# Editing a minibinder against a glutathione transferase

The target is a eukaryotic glutathione transferase, or possibly one domain of it. Its site combines a short strand near the N terminus with a largely hydrophobic helical surface bordered by loops. The binder has 67 residues and presents a short strand and two helices.

Target sequence: MVSIDVPAHYGWVVLGAGLAPAITNIVLSSFVMAARKEHNVQYPNLYAVPGFHKTADEFNRVQRGHQNYLEGSDSYSIMTLIGGLKHPIACAIGTVLYCAGCYLYMLGYKDTSLDVKDARYKKGAAIKWIGFFTSVISCGKLAFDLITA

Starting binder: MIKKISLKDLKIDIKILKIIKKIVKKLYKKYKKEGDDDITDILEELLEFIEEDIEYNKFIYKMRRKQ

Co-folded model of the target and the binder:
């Protein structure tokens, strides 16, 4: 039988990289659902059609915020579950910054008072990259240790 | 199956948290200067959370080192 040791504190990595991203997705999905009602954008349209949907640009900002999350969250969760085997304490904090940052990214896009070119990072979403690179570095350190063992 | 983090790795984790704190603090100062009270409040809460985690793990490190 092969056994793999996991570090103490890894339970927080499991919550932060598995559960918290799922909850974040539910929250962002609920913003899209609300935007569909508000802007009358029905399934199966992923994005509103400019010229057909009255407030297409406003809806599309909300959808883009959710799609940005979906584009990055899978690789982030994988890197964090792996890197957290080496640095579970730093990676666990990183998950809070990542999920909070992804939420703030959406809030920036949702806020139509902000210029669309500047909106996504205006509300502090840059903290998500702190979480992202913490996991990249931790994953790389684990890989280095395994390669050189 | 569940193993204590090595003292070496625990110390590195604490160093990484201190770097994270520095970066978040720079962002806090930026948003405070710009007058974004809502963002400043969020970053302040995150800084308090990070600081508490640093202090807790420093305490754990010192206790384990004495054994």
């Amino acid at each position: 039988m092969v056994s793999i040791d996991v570090p103490a504190h890894y339970g927080w990595v499991v919550l932060g990289a598995g559960l918290a991203p799922a909850i974040t997705n539910i929250v962002l999905s609920s913003f899209v659902m609300a935007a569909r009602k508000e802007h009358n954008v029905q399934y199966p349209n992923l994005y509103a059609v400019p010229g057909f949907h009255k407030t297409a640009d406003e809806f599309n900002r909300v959808q883009r915020g959710h799609q940005n999350y979906l584009e990055g969250s899978d690789s982030y969760s994988i890197m964090t579950l792996i890197g957290g085997l080496k640095h579970p304490i730093a990676c666990a904090i990183g998950t809070v910054l990542y999920c909070a940052g992804c939420y703030l990214y959406m809030l920036g896009y949702k806020d139509t008072s902000l210029d669309v070119k500047d909106a996504r990072y205006k509300k502090g979403a840059a903290i998500k990259w702190i979480g992202f690179f913490t996991s990249v570095i931790s994953c790389g350190k684990l890989a280095f240790d395994l390669i050189t063992a | 199956m569940i193993k204590k983090i090595s003292l070496k790795d625990l110390k590195i984790d604490i160093k990484i948290l201190k770097i994270i704190k520095k970066i978040v603090k720079k962002l806090y100062k930026k948003y405070k200067k710009e007058g974004d009270d809502d963002i400043t409040d969020i970053l302040e809460e995150l800084l308090e959370f990070i600081e508490e985690d640093i202090e807790y793990n420093k305490f754990i490190y010192k206790m384990r080192r004495k054994q």

Every structure and every verdict on binding here is computed, not measured. Each candidate is made from the best design so far and compared with it, and all edits are to the binder.

## D to Q at position 13, L to D at position 46

In the binder's first helix, D13 hydrogen-bonds to target H87 and the backbone of I89 and A90. In the second, L46 rests against target L97. How does editing both turn out?

Result: The candidate ranks far worse, with no reliable placement on the target. Q may fit the hydrogen-bonding site poorly, and D46 would put a charge against a hydrophobic surface.

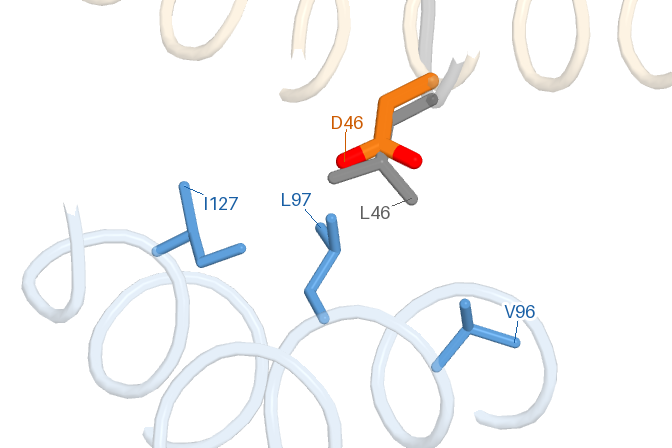
L to D at position 46, overlaid on the earlier pose near target V96, L97 and I127, with the old side chain gray, the new one orange and target residues blue. Only one of the repeated predictions is pictured each time, with dashes for its possible hydrogen bonds; the text counts only contacts that most of the models share.

## M to I at position 1, D to R at position 9

Binder M1 pairs its backbone with target V6, while D9, in the first helix, forms a salt bridge with target K86 and touches H87. What do these edits do?

Result: The predicted effect is strongly negative, and the binding pose becomes uncertain. Isoleucine can still pair through its backbone, so the likelier cause is positive R9 facing positive K86.

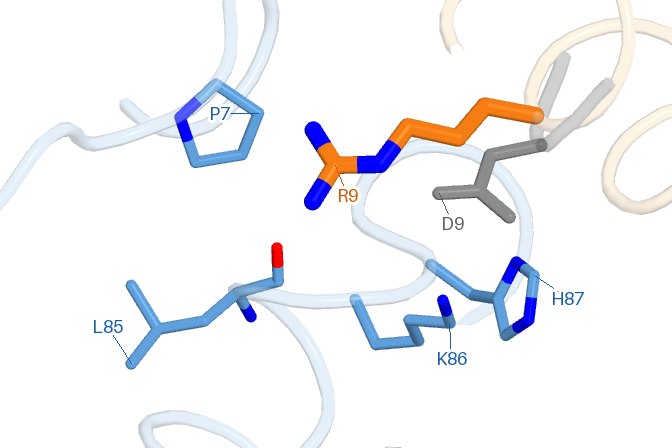
D to R at position 9, overlaid on the earlier pose near target P7, K86 and H87.

## I to L at position 23, V to L at position 24

These first-helix neighbors touch target I130 and L97, respectively. What difference do leucines make?

Result: The ranking is about the same, so neither edit is kept. L23 still meets target I130, and L24 adds I127 and I130 to its contacts. This patch seems to accept similar hydrophobic side chains without rewarding the extra reach.

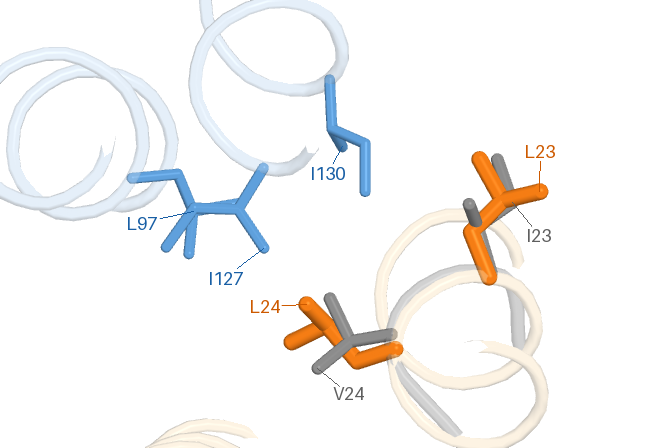
Leucines replacing binder I23 and V24, beside target L97, I127 and I130.

## I to V at position 5, D to W at position 9

Binder I5, in the loop after the strand, lies against target P88 and I89, and D9 pairs with target K86. How does this combination fare?

Result: By the model, it is far less likely to bind, and no dependable pose emerges. Tryptophan cannot form the salt bridge, and the shorter valine may also loosen the loop's packing.

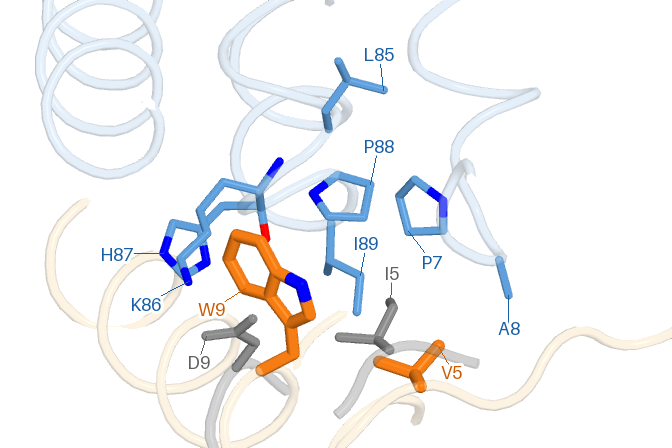
D to W at position 9 and I to V at position 5, overlaid on the earlier pose near target K86, H87, P88 and I89.

## I to T at position 12, D to V at position 53

Binder I12, in the first helix, touches target H87 and K141. D53, in the second, touches target I93. What follows from exchanging them?

Result: Predicted binding is essentially unchanged, and the edits are dropped. T12 keeps target H87 but loses K141, while V53 stays against I93. The K141 contact appears dispensable.

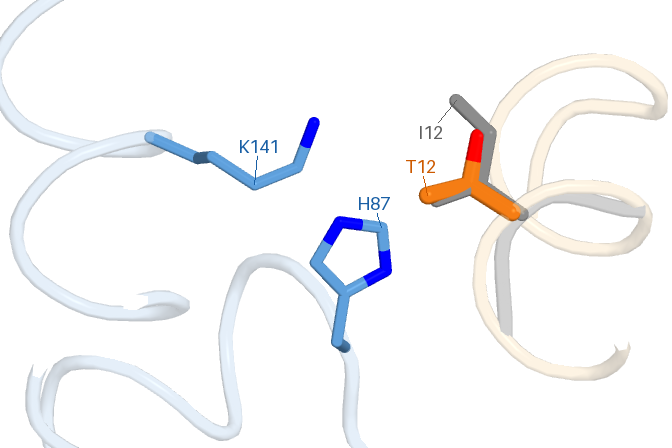
I to T at position 12, beside target H87 and K141.

## D to M at position 53, N to W at position 57

These second-helix residues meet target I93 and I89, respectively. What do larger, more hydrophobic side chains do here?

Result: The predicted effect is neutral, so the starting design stays. Both contacts persist and W57 also reaches target H9, though binder L17 loses target I89. Added bulk seems to gain little at this end of the helix.

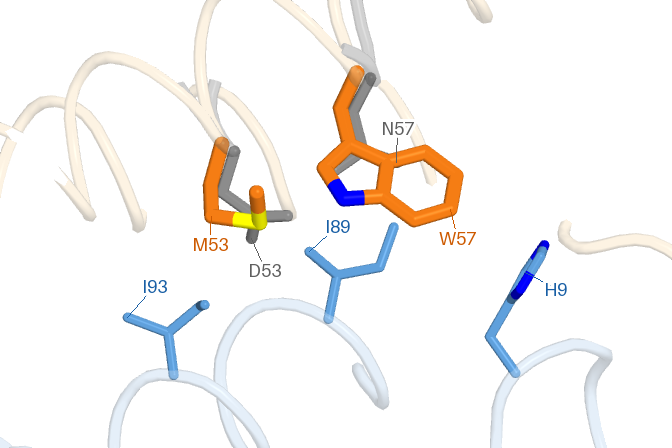
N to W at position 57 and D to M at position 53, beside target H9, I89 and I93.

## I to H at position 20, L to F at position 43

Binder I20, in the first helix, lies against target I130, while L43, in the second, only grazes target I127. How do rings fare at these positions?

Result: The edits are predicted to strengthen binding, and this becomes the best design so far. H20 touches target A90, I93, L97, I130 and T134, and hydrogen-bonds to T134. F43 settles against target L104, G124 and I127. Both rings plausibly fill spare room, with histidine also finding a polar partner, but their contributions cannot be separated.

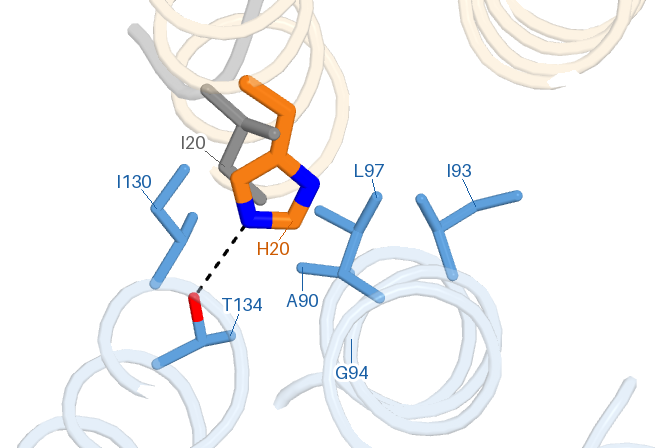
I to H at position 20, among target A90, I93, G94, L97, I130 and T134.

## D to F at position 9, Y to R at position 31

Binder D9 pairs with target K86. Y31, in the first helix, lies along the target's K122–G124 stretch and hydrogen-bonds to its backbone. What happens when both change?

Result: This candidate ranks far worse, and the model cannot place it with confidence. Phenylalanine removes the salt bridge, and arginine would bring a positive charge toward target K122 and K123. Either could be responsible.

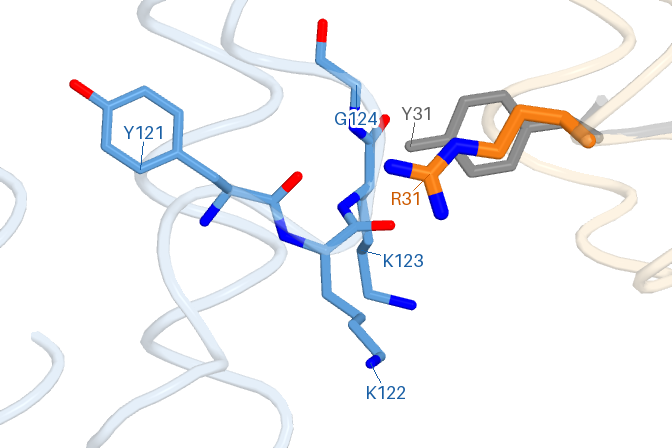
Y to R at position 31, overlaid on the earlier pose near target Y121, K122, K123 and G124.

## H to W at position 20, Y to Q at position 56

Binder H20 sits among the target's helices, bonded to T134, while Y56, in the second helix, brushes target H9. How does the complex respond?

Result: The edits are predicted to destabilize it greatly. W20 keeps the T134 bond but loses target A90, and Q56 makes no lasting contact. Binder D13 also loses its bonds to the backbone of target I89 and A90, suggesting that the larger ring shifts the first helix.

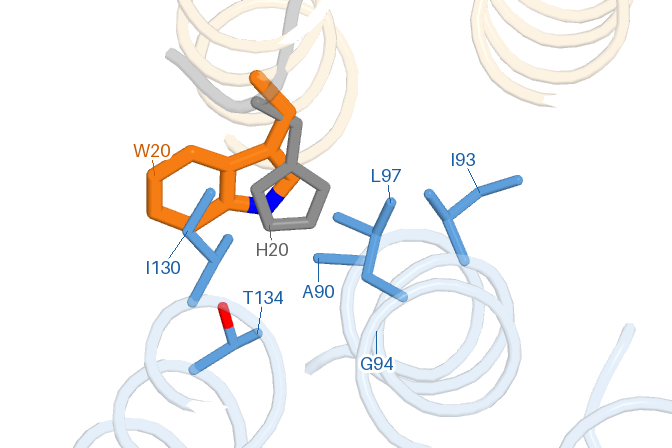
H to W at position 20, among target A90, I93, G94, L97, I130 and T134.

## L to E at position 10, D to E at position 13

In the first helix, L10 skims target I89, and D13 bonds to target H87 and the nearby backbone. What do glutamates do here?

Result: Binding is predicted to weaken sharply, with no trustworthy pose. E13 keeps the charge but is longer, perhaps too long for those hydrogen bonds. E10 may also sit badly beside hydrophobic target I89.

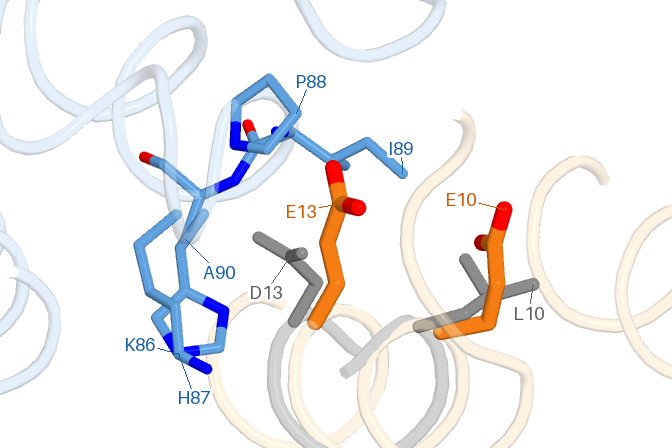
Glutamates replacing binder D13 and L10, overlaid on the earlier pose near target H87, I89 and A90.

## I to W at position 42, D to I at position 53

In the second helix, I42 has only slight contact with target L104, and D53 meets target I93. How does this pair compare?

Result: It ranks about level and is not kept. W42 only grazes target A100, L104 and I127, so its bulk seems largely unused. I53 touches target I93 as aspartate does.

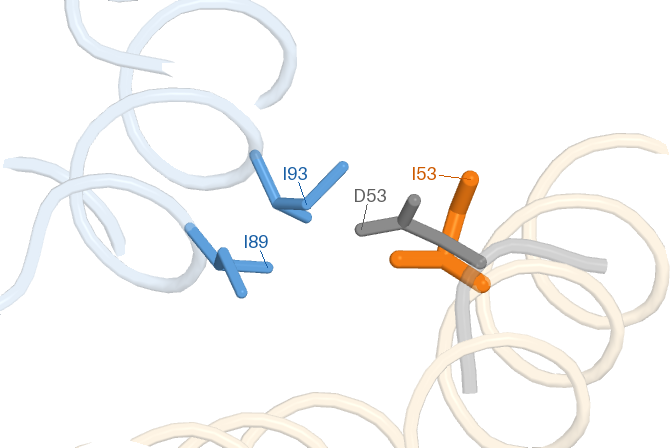
D to I at position 53, beside target I89 and I93.

## D to L at position 13, F to L at position 43

Binder D13 supplies hydrogen bonds around target H87, and F43 covers target L104, G124 and I127. What is the effect of leucine at both?

Result: The predicted effect is strongly negative, leaving no convincing pose. The starting design docks with L43, which points to position 13, where leucine has roughly aspartate's shape but cannot make its hydrogen bonds.

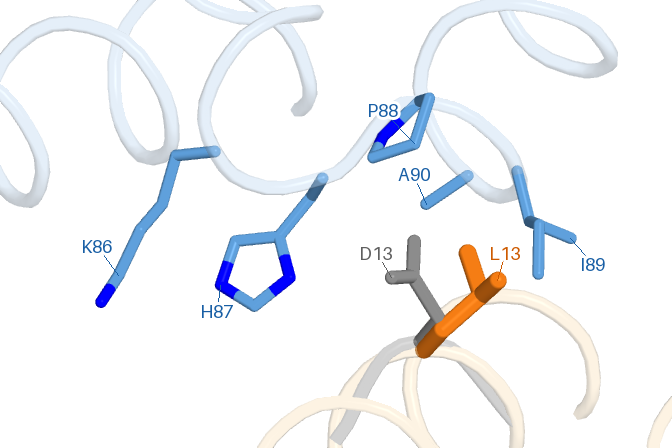
D to L at position 13, overlaid on the earlier pose near target H87, I89 and A90.

## D to P at position 53, Y to M at position 56

Binder D53 touches target I93, and Y56 lightly meets target H9. What do these second-helix edits change?

Result: The ranking hardly moves, and both are set aside. P53 still touches target I93, while M56 has no stable contact. Proline usually disrupts helices, so its tolerance suggests this stretch contributes little.

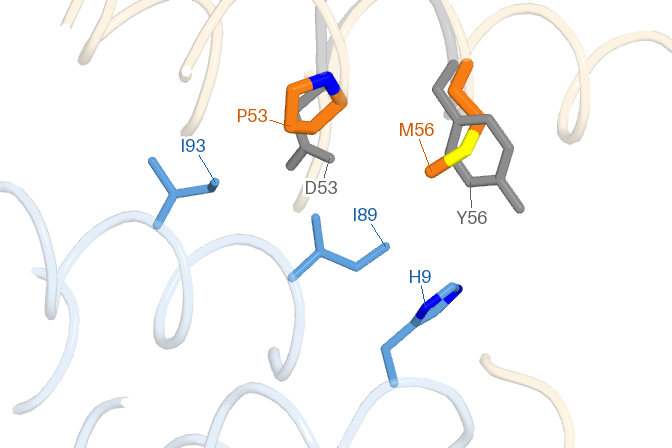
D to P at position 53 and Y to M at position 56, beside target H9, I89 and I93.

## I to K at position 39, L to F at position 46

In the second helix, I39 rests on target K123, and L46 on target L97 and A100. How do lysine and phenylalanine fare?

Result: The model finds this candidate much less likely to bind. K39 sits close to the like charge of target K123, and F46 trades target L97 for I127. Repulsion, altered packing or both could explain the drop.

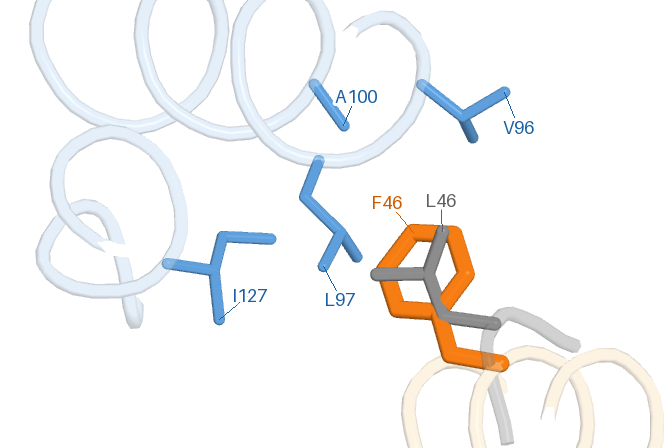
L to F at position 46, beside target V96, L97, A100 and I127.

## I to Y at position 2, I to W at position 42

Binder I2, in the strand, touches target A8, while I42 just reaches target L104. What do aromatic replacements do?

Result: The candidate ranks worse. Y2 keeps target A8 and W42 meets A100, but binder M1 loses a backbone bond to target I4. W42 also appears in an earlier neutral candidate, so tyrosine disturbing the strand is the likelier cause.

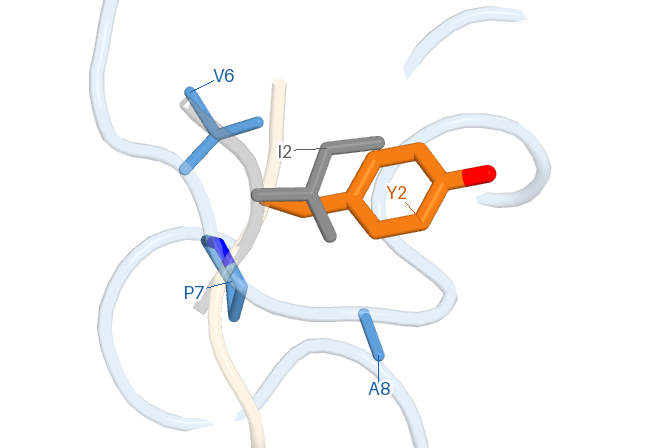
I to Y at position 2, beside target V6, P7 and A8.

## D to A at position 13, I to T at position 23

Binder D13 bonds to target H87, I89 and A90, and I23 lies against target I130. What happens with smaller side chains?

Result: Predicted binding weakens greatly. A13 touches only target I89 and loses the hydrogen bonds, whereas T23 still meets I130. Those lost bonds are the probable cause, in line with the other edits at position 13.

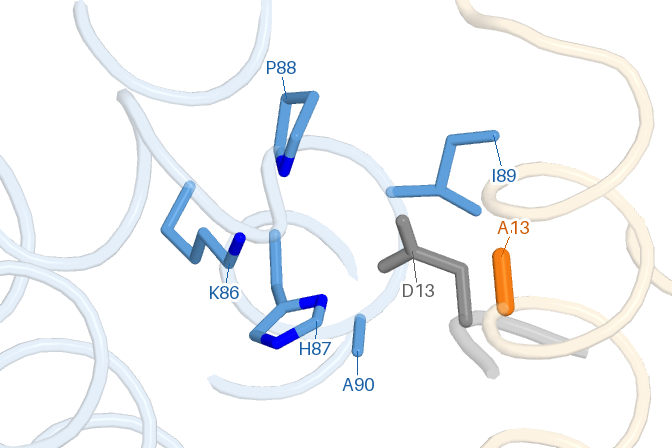
D to A at position 13, beside target K86, H87, P88, I89 and A90.

## K to H at position 3, F to L at position 49

Binder K3, in the strand, pairs its backbone with target V6 and A8. F49, in the second helix, touches target I93. How does this pair perform?

Result: The edits are predicted to stabilize the complex, and both are kept. H3 preserves the pairing, lies against target D5, V6 and P7, and hydrogen-bonds to D5 and the V6 backbone. L49 touches target V96 as well as I93. A closer fit at either site could account for the gain.

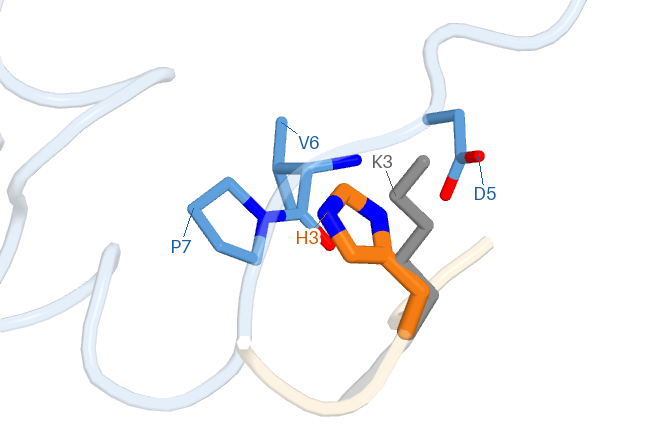
K to H at position 3, beside target D5, V6 and P7.

## The final design

The best design overall carries H3, H20, F43 and L49. It ranks better than the start, and its interface is predicted with confidence.

Final binder: MIHKISLKDLKIDIKILKIHKKIVKKLYKKYKKEGDDDITDIFEELLELIEEDIEYNKFIYKMRRKQ

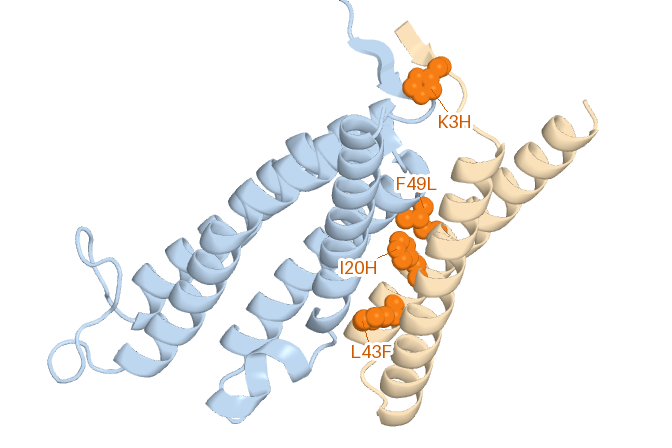
The final complex, with the target pale blue, the binder pale orange and side chains that differ from the start as orange spheres.

## What this target wants from a binder

The predictions favor aspartate at binder positions 9 and 13, one for the salt bridge to target K86 and the other for hydrogen bonds to target H87 and the backbone of I89 and A90. Every candidate that replaces either ranks far worse, although each carries a second edit.

They also favor a strand paired with the target's N terminus, with histidine at binder position 3, and a compact hydrogen-bonding ring at position 20, facing target T134. The target's hydrophobic surface appears to suit phenylalanine at binder position 43 and leucine at 46 and 49. The gains come from paired edits, so individual credit remains uncertain.

The predictions argue against positive charges at binder positions 9, 31 and 39, which face target lysines, and against extra bulk at 2, 20 and 46. Binder position 53 accepts varied side chains, but none of those tried brings a predicted gain.